# Designing a minibinder against a DUF3168 domain-containing protein

The target is a DUF3168 domain-containing protein.

Target sequence: MTLSDIRDYIETLTQGTVYVGPIPDKPEKIVGVYNSKHQHVYKVAIGGPQLESYGTKYVTLLVHWNKSQRETEKAGKALFEAVRATRNATVNDETIKFILPVYELQDIGVDDFGIYEMVIELAVIFEKKGNKDEE

Starting binder sequence: GKEEIQAQINSLKELRDKIIEDKLELPGPITVLGPDGNEVVFDIEKLKKEVEKEIKRQGKVEDPKVWLYFNLKEIIVIVLVDFIDKLEKLRNQ

Predicted structure:
């Protein structure tokens, strides 16, 4: 499961243009997909042998929307609800089992260009290849 | 039979969704029936102590209470999803 796989999935959930990593500053309706710093500290916190069939990728979504706080909040809430509702989504031969928000949706205000932004912190739980139970 | 397996799947999916959506406080022991007919008990307090030991062993963590609850939620939901997947395979045989 890569950031590009997650970007491709997020593209199905939003009307915005989705990027991995750095986003363009001036265009509106942009979603950036980043590795979260949380990945480093808790990757091995999942216990039990049966849990080795699943992996976790910690991801940050930056919703860089437009000059309306109200429209930005609406877009952020819609994306937050869509990712939390994810169940067994397939993308690029990967399977996302579910997505768990780490925090509530965060309003981080407006950038230097007058564009409002929201942040979504996620744990993406996916099925590991080669460790799946046989049918 | 298949009706009993499906009822179990539905119950576990409801529990999974409530936990993901923060609509359920994490209670005491949760018992589920595994695909082999064995009961599996999730003692939330025992799991909490195990996660607390791991957080302490890893050293300084910025917000230990937030990470404790998040790790508990993540582990519990993964276990529920694993049981659901295995029961769905059994149902489909």
């Amino acid at each position: 499961m890569t950031l590009s796989d997650i970007r491709d999935y997020i593209e199905t959930l939003t009307q915005g243009t989705v990027y991995v990593g750095p986003i363009p500053d001036k265009p509106e309706k942009i979603v950036g997909v980043y590795n979260s710093k949380h990945q480093h500290v808790y990757k091995v916190a999942i216990g039990g042998p049966q849990l080795e069939s699943y992996g976790t990728k910690y991801v940050t979504l930056l919703v860089h929307w437009n000059k309306s706080q109200r429209e930005t909040e609406k877009a952020g809430k819609a994306l937050f609800e869509a990712v939390r509702a994810t169940r067994n989504a397939t993308v690029n031969d990967e399977t996302i089992k579910f997505i768990l928000p780490v925090y509530e949706l965060q309003d981080i205000g407006v950038d230097d260009f007058g564009i409002y932004e929201m942040v979504i912190e996620l744990a993406v739980i996916f099925e590991k290849k080669g460790n799946k139970d046989e049918e | 039979g298949k009706e009993e397996i499906q009822a179990q799947i539905n119950s576990l999916k409801e529990l999974r969704d409530k936990i993901i959506e923060d609509k359920l406080e994490l209670p005491g022991p949760i018992t589920v029936l595994g695909p082999d007919g064995n009961e599996v008990v999730f003692d939330i307090e025992k799991l909490k102590k195990e996660v607390e030991k791991e957080i302490k062993r890893q050293g300084k963590v910025e917000d230990p209470k937030v990470w404790l609850y998040f790790n508990l939620k993540e582990i519990i939901v993964i276990v529920l999803v694993d049981f659901i997947d295995k029961l769905e395979k059994l149902r489909n045989q």

All structures and binding effects described here are computed predictions, not measurements.

## Trial 1

Q58→L + V77→F is predicted to impair binding severely relative to the parent, here the starting design. Binder Q58, in helix 2, only grazes target V41 and Y42, while V77, in helix 3, rests against target F98. The variant cannot be placed reliably on the target. Phenylalanine may be too bulky beside F98, though either substitution could be responsible.

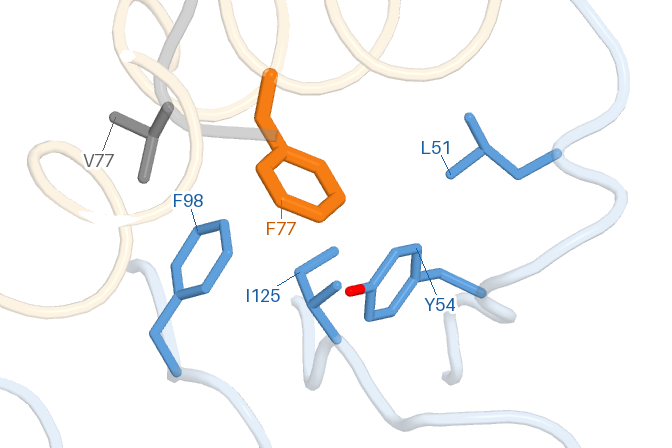
V77→F near target L51, Y54, F98 and I125, with the old side chain gray, the new one orange and target residues blue. Here and below, any dashes link polar atoms that lie close in one sampled model; the text counts only contacts that most of the models share.

## Trial 2

With R16→N + D85→E, predicted affinity falls sharply. Binder R16, in helix 1, lies against target R87 despite their like charges, and the shorter asparagine loses that contact. In helix 3, binder E85 preserves the salt bridge to target K97 but not the hydrogen bond to target Y54. Matching the charge may therefore be insufficient without the right reach.

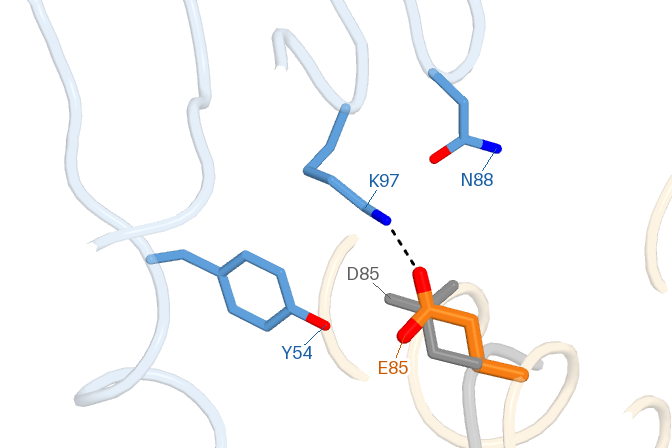
D85→E beside target Y54, N88 and K97.

## Trial 3

I55→V + K89→V gives a poorer predicted binder. Neither side chain at position 55, in helix 2, holds a lasting contact. Binder K89 brushes target D133, which valine does not, and binder K73 leaves target L100. These small differences explain little, although valine's low helix propensity could matter at both sites.

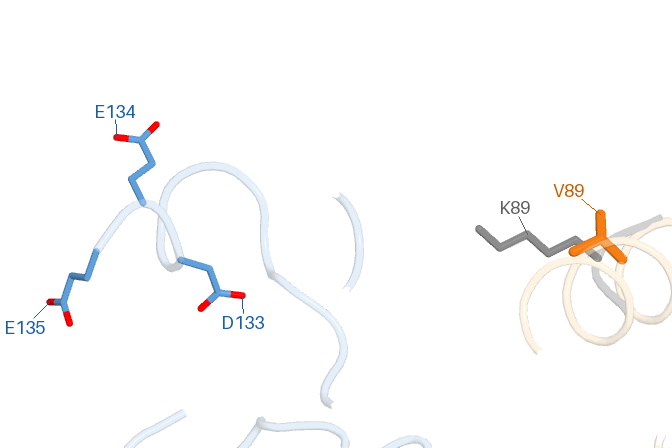
K89→V near target D133, E134 and E135.

## Trial 4

K73→N + I78→T makes the modelled interaction much weaker, leaving no dependable binding arrangement. Both sites are in helix 3. In the parent, K73 touches target L100, and I78 nestles among target L51, Y54, F98 and I125. Shorter, polar side chains plausibly suit this hydrophobic surface poorly.

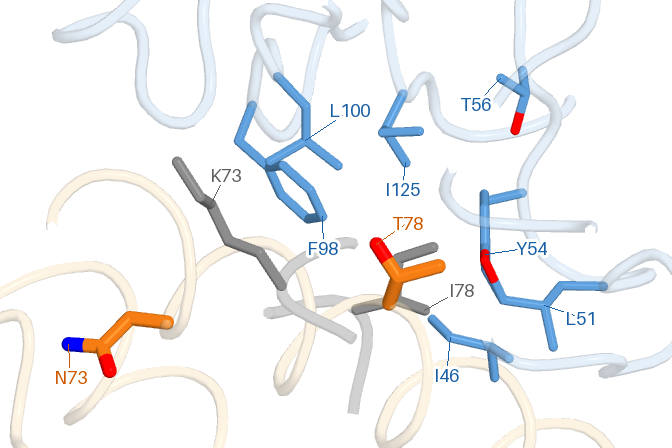
K73→N + I78→T with nearby target residues, including L51, F98, L100 and I125.

## Trial 5

After I78→A + D85→L, predicted affinity drops steeply, and the binder's position is again uncertain. Alanine offers little to the hydrophobic patch around target F98 and I125. Leucine can form neither binder D85's salt bridge to target K97 nor its hydrogen bond to target Y54. Either loss could account for the result.

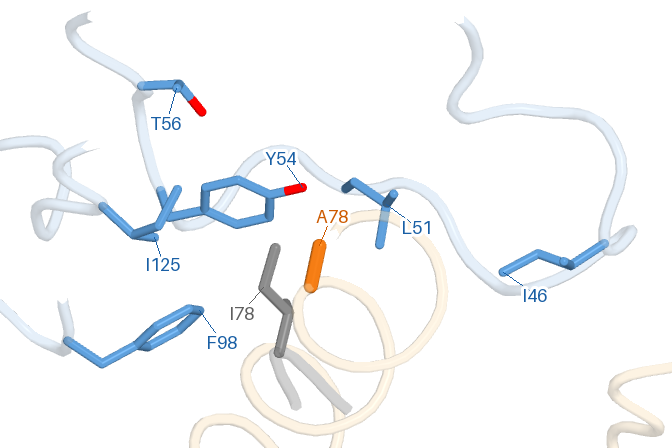
I78→A near target L51, Y54, F98 and I125.

## Trial 6

D22→W + Q58→V is predicted to impair binding greatly. Replacing binder loop residue D22 removes a negative charge near target E104, but the tryptophan finds no stable partner. Binder V58 merely skims target Y42. Binder W67 and I75 even gain contacts with target H40 and I46, respectively, so the contacts do not explain the decline.

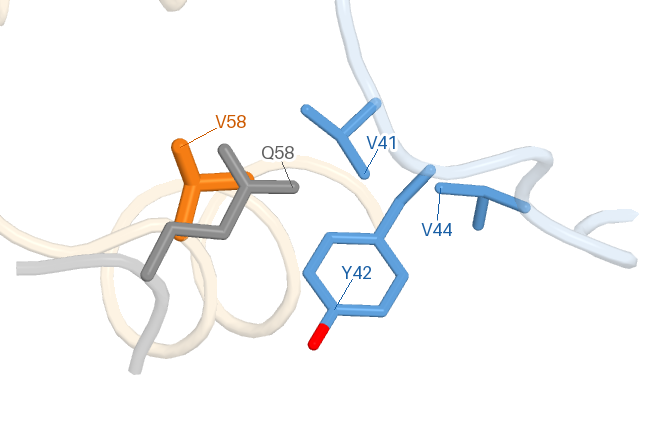
Q58→V near target V41, Y42 and V44.

## Trial 7

R16→K + I75→V yields a far poorer predicted binder, with no trustworthy placement on the target. Lysine keeps the charge but lacks the flat guanidinium group with which binder R16 may stack on target R87. Valine shortens a helix 3 side chain that only just reaches target I46 and L51. Substitutions that look conservative can evidently be costly together.

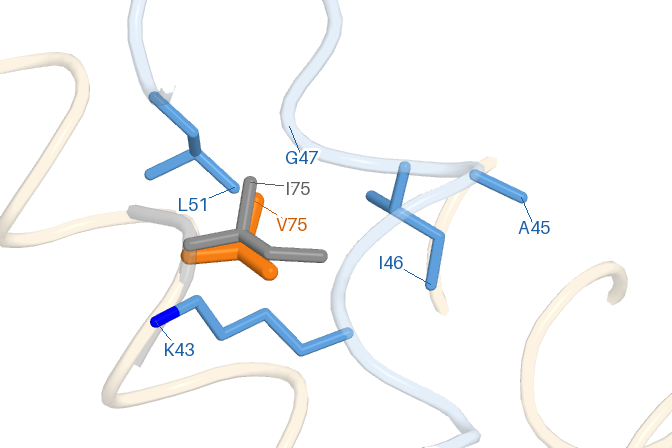
I75→V near target A45, I46 and L51.

## Trial 8

With V61→M + K73→L, the modelled interaction gets far weaker. Binder loop position 61 has no persistent contact in either form, and L73 meets target L100 more lightly than lysine does. Binder N71 gains a hydrogen bond to the backbone of target Y42. Nothing in these contacts clearly accounts for so large a decline.

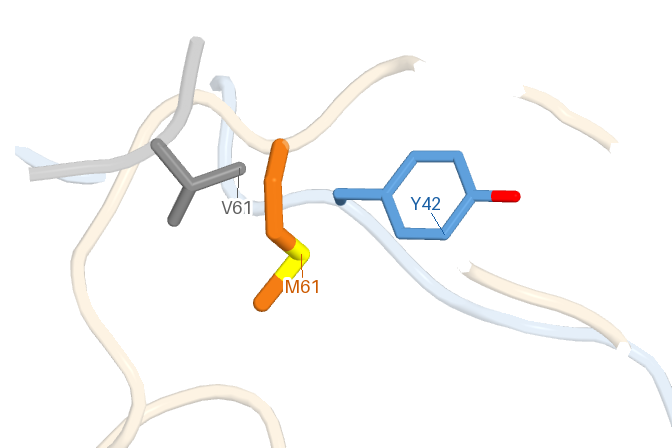
V61→M near target Y42.

## Trial 9

D17→Q + V81→F lowers predicted affinity substantially. In helix 1, binder Q17 has a hydrogen bond to target R87 in place of a salt bridge. In helix 3, binder F81 still meets target K97 and F98 but trades Y54 for R87. Binder I20 also leaves target F98, and binder D82 leaves target Y54. The large ring may disturb the fit, on top of the lost charge pair.

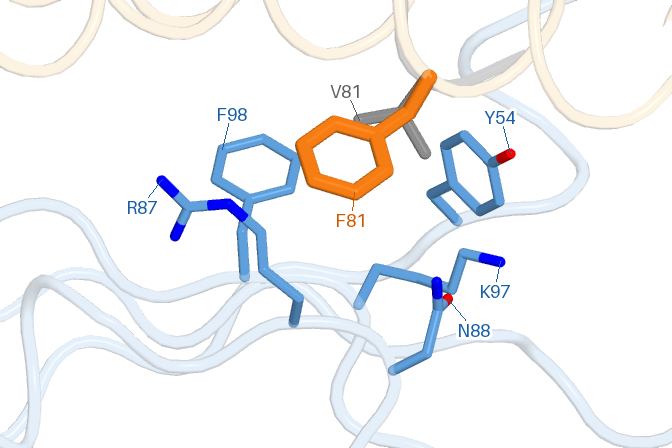
V81→F among target Y54, R87, K97 and F98.

## Trial 10

Q58→Y + W67→L is predicted to impair binding. Binder W67, in helix 3, leans on target H38, whereas neither new side chain keeps a regular contact. The binder shifts, and its F70 separates from target Y58. New contacts with target R84 and Y103 apparently do not compensate.

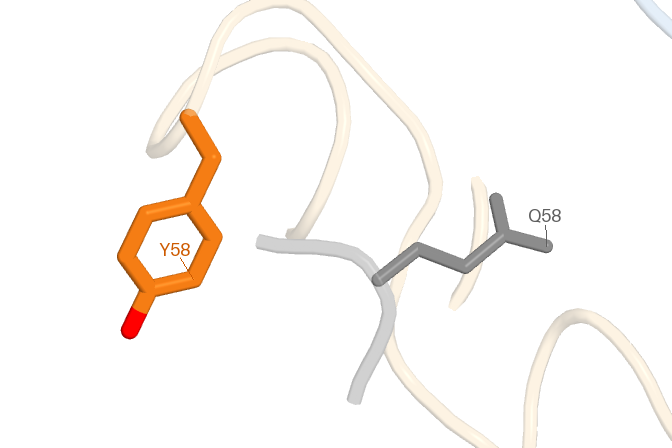
Q58→Y with the old binder overlaid on the new pose, and no target residue close enough to draw.

## Trial 11

E39→K + E74→Q is predicted to improve binding. Position 39, on a binder strand, has no sustained target contact before or after. In helix 3, binder Q74 retains the hydrogen bond to target T56 and the contact with L100, but drops the bond to target Y58. A neutral amide may be easier to bury here than a carboxylate, although the charge reversal at 39 could also contribute.

Elsewhere, binder I55 gains target V41, and binder D63 hydrogen-bonds to target Y103. Binder K73 leaves target L100 and binder D82 loses its hydrogen bond to target Y54, so those interactions seem dispensable. Both substitutions are carried forward in the new parent.

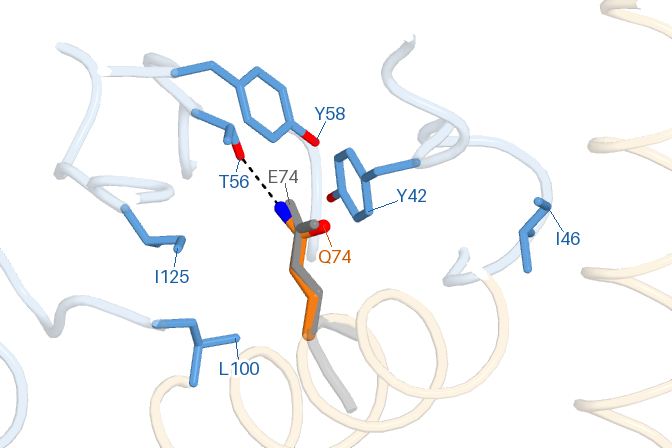
E74→Q near target T56, Y58 and L100.

## Trial 12

Predicted affinity falls with I20→V + V66→P. Binder I20, in helix 1, spans target R84, R87, F98 and L100, but valine reaches only the arginines. In helix 3, proline gives up binder V66's contacts with target V102 and Y103, and binder D63 loses its bond to Y103. Reduced hydrophobic contact at both sites is a likely cause.

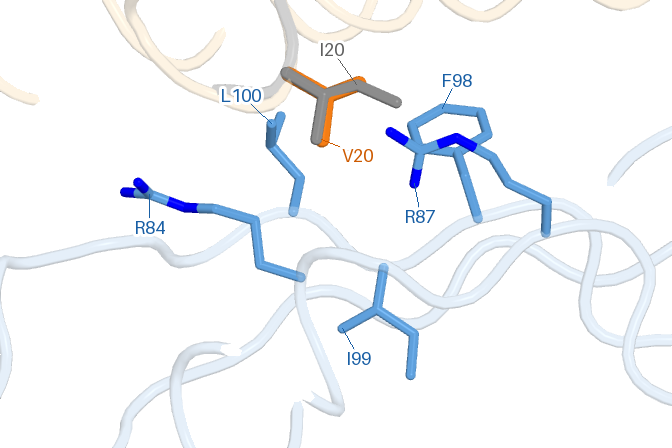
I20→V near target R84, R87, F98 and L100.

## Trial 13

V51→A + E62→L produces a much poorer predicted binder. Binder L62, in a loop, now sits against target H38, while A51 in helix 2 swaps a faint contact with target V41 for one with I46. Binder E54 and Q58 also lose V41, and D63 loses its bond to target Y103. A looser hold by helix 2 may outweigh the new leucine contact.

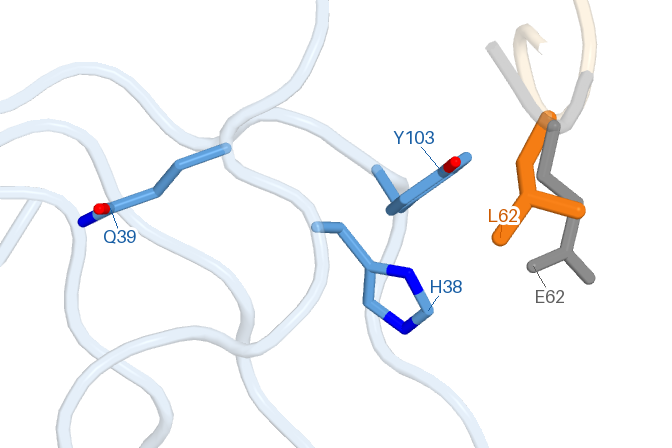
E62→L near target H38, Q39 and Y103.

## Trial 14

E50→D + D85→G weakens the modelled interaction drastically, and no reliable complex emerges. Binder E50, in helix 2, has only a marginal contact with target I46. Binder D85 is the likelier source of the loss: glycine removes the side chain linking it to target Y54 and K97, and also tends to destabilize helices.

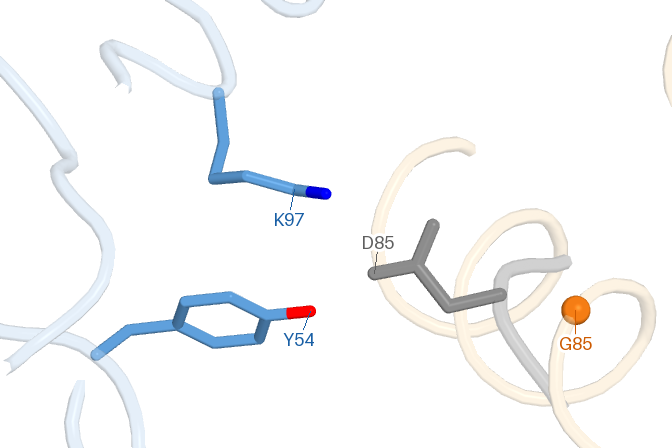
D85→G beside target Y54 and K97.

## Trial 15

L24→I + F70→L is predicted to impair binding. Binder loop position 24 stays without a consistent partner. Binder F70, in helix 3, covers target Y58, L100, V102 and A123, while leucine keeps only L100 and A123. Despite new backbone hydrogen bonds from binder I20 and E21 to target R84, the result suggests that this broad patch prefers a ring.

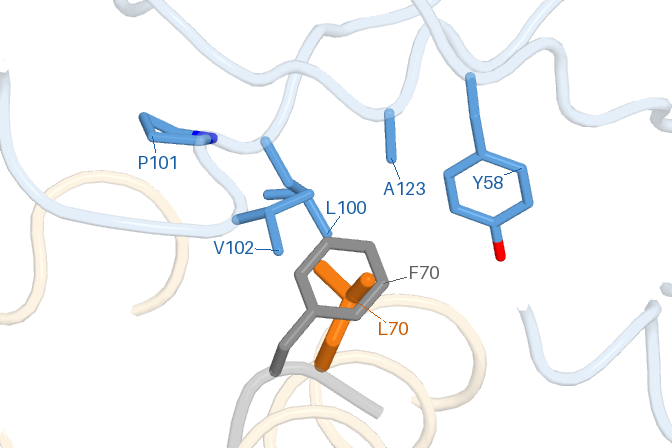
F70→L against target Y58, L100, V102 and A123.

## Trial 16

With D63→I + W67→T, the modelled interaction gets weaker. In this parent, binder loop residue D63 and W67 both hydrogen-bond to target Y103, and W67 also touches target H38, Q39, Y58 and V102. Isoleucine makes no lasting contact, threonine meets target Y42 instead, and helix 2 lets go of target V41. Losing the polar links to Y103 is a plausible cause.

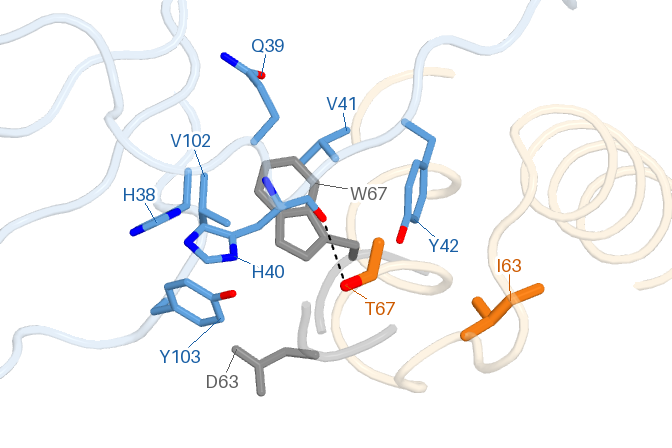
D63→I + W67→T with nearby target residues, including H38, Y42 and Y103.

## Trial 17

P27→T + W67→E raises predicted affinity. Binder loop position 27 has no regular target contact in either form. Binder E67 gives up tryptophan's broad contact but hydrogen-bonds to both target H38 and Y103, while binder D63 releases Y103. Along helix 3, F70 gains target P101, and I78 and D82 engage target Q50.

Glutamate can reach and accept hydrogen bonds in a way that leucine and the short threonine do not. That may explain the difference, though an indirect effect of T27 cannot be excluded. This variant becomes the parent.

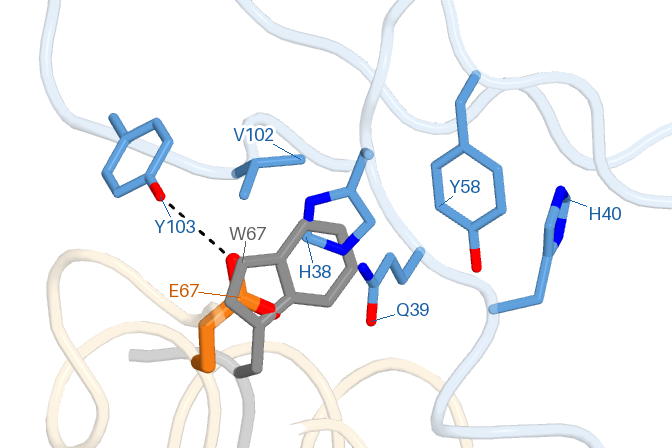
W67→E near target H38, Y58, V102 and Y103.

## Trial 18

R16→K + F70→M makes a poorer predicted binder. Binder K16 keeps a positive charge near target R87 without arginine's close contact. Binder M70 holds target L100 and V102 but loses Y58, P101 and A123, and binder D22 loses a salt bridge to target R84. As with leucine, a nonaromatic side chain at 70 seems to cover too little surface.

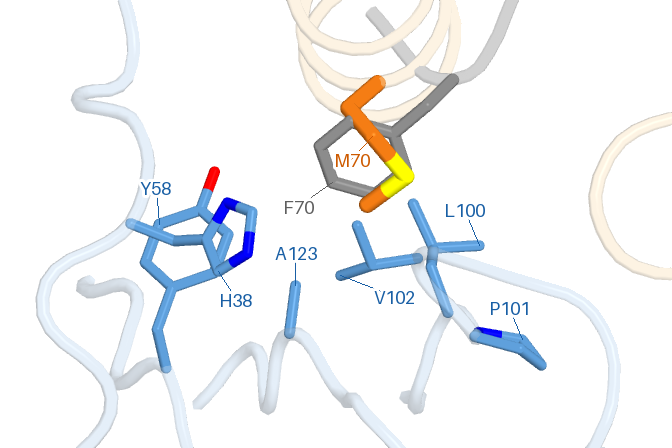
F70→M near target Y58, L100, P101, V102 and A123.

## Trial 19

I78→V + V79→E leaves predicted affinity about the same. Binder V78 keeps target F98 but loses Y42, Q50 and I125. Next to it, binder E79 contacts target I46 and hydrogen-bonds to Q50, while binder D82 loses its own bond to Q50. The gains and losses may cancel, and the parent is retained.

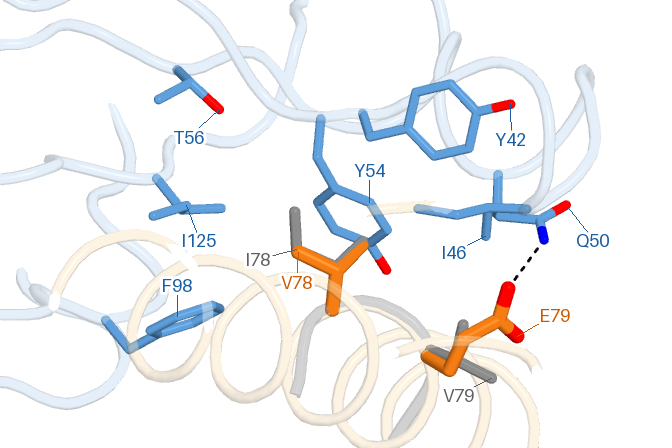
I78→V + V79→E with nearby target residues, including I46, Q50, F98 and I125.

## What the target wants from a binder

The best design is that of trial 17, carrying P27→T + E39→K + W67→E + E74→Q. It is a much better predicted binder than the starting design, with a confidently modelled interface.

Final binder sequence: GKEEIQAQINSLKELRDKIIEDKLELTGPITVLGPDGNKVVFDIEKLKKEVEKEIKRQGKVEDPKVELYFNLKQIIVIVLVDFIDKLEKLRNQ

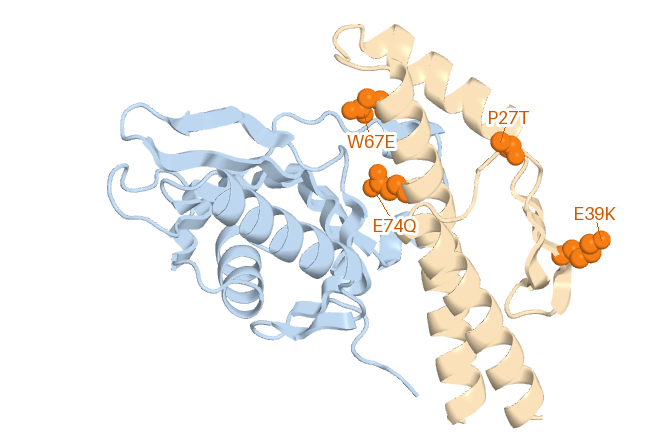
The final complex, with the target pale blue, the binder pale orange and side chains that differ from the start as orange spheres.

Since every trial pairs substitutions, preferences at single positions are inferences. The predictions favor a hydrophobic face on helix 3 laid across the target's strands. Binder F70 supplies an aromatic ring for target Y58, L100, P101, V102 and A123. Binder V77, I78 and V81 supply moderate aliphatic side chains around target F98, joined by I20 from helix 1. Helix 2 adds contact with target V41 through binder V51 and E54.

Around this core, the predictions favor polar groups of the right length. Binder E67 bonds to target H38 and Y103. Neutral Q74 bonds to target T56 and, in the final model, Y58 as well. Binder D82 bonds to target Q50, and D85 links target Y54 and K97. Binder D17, E21 and D22 form salt bridges with target R87 and R84, while R16 lies against R87.

The predictions argue against phenylalanine at binder positions 77 and 81, nonaromatic replacements at 70, shortening I20, and the replacements tried for R16 and D85. At 78, alanine and threonine are disfavored, while valine appears tolerable alongside E79.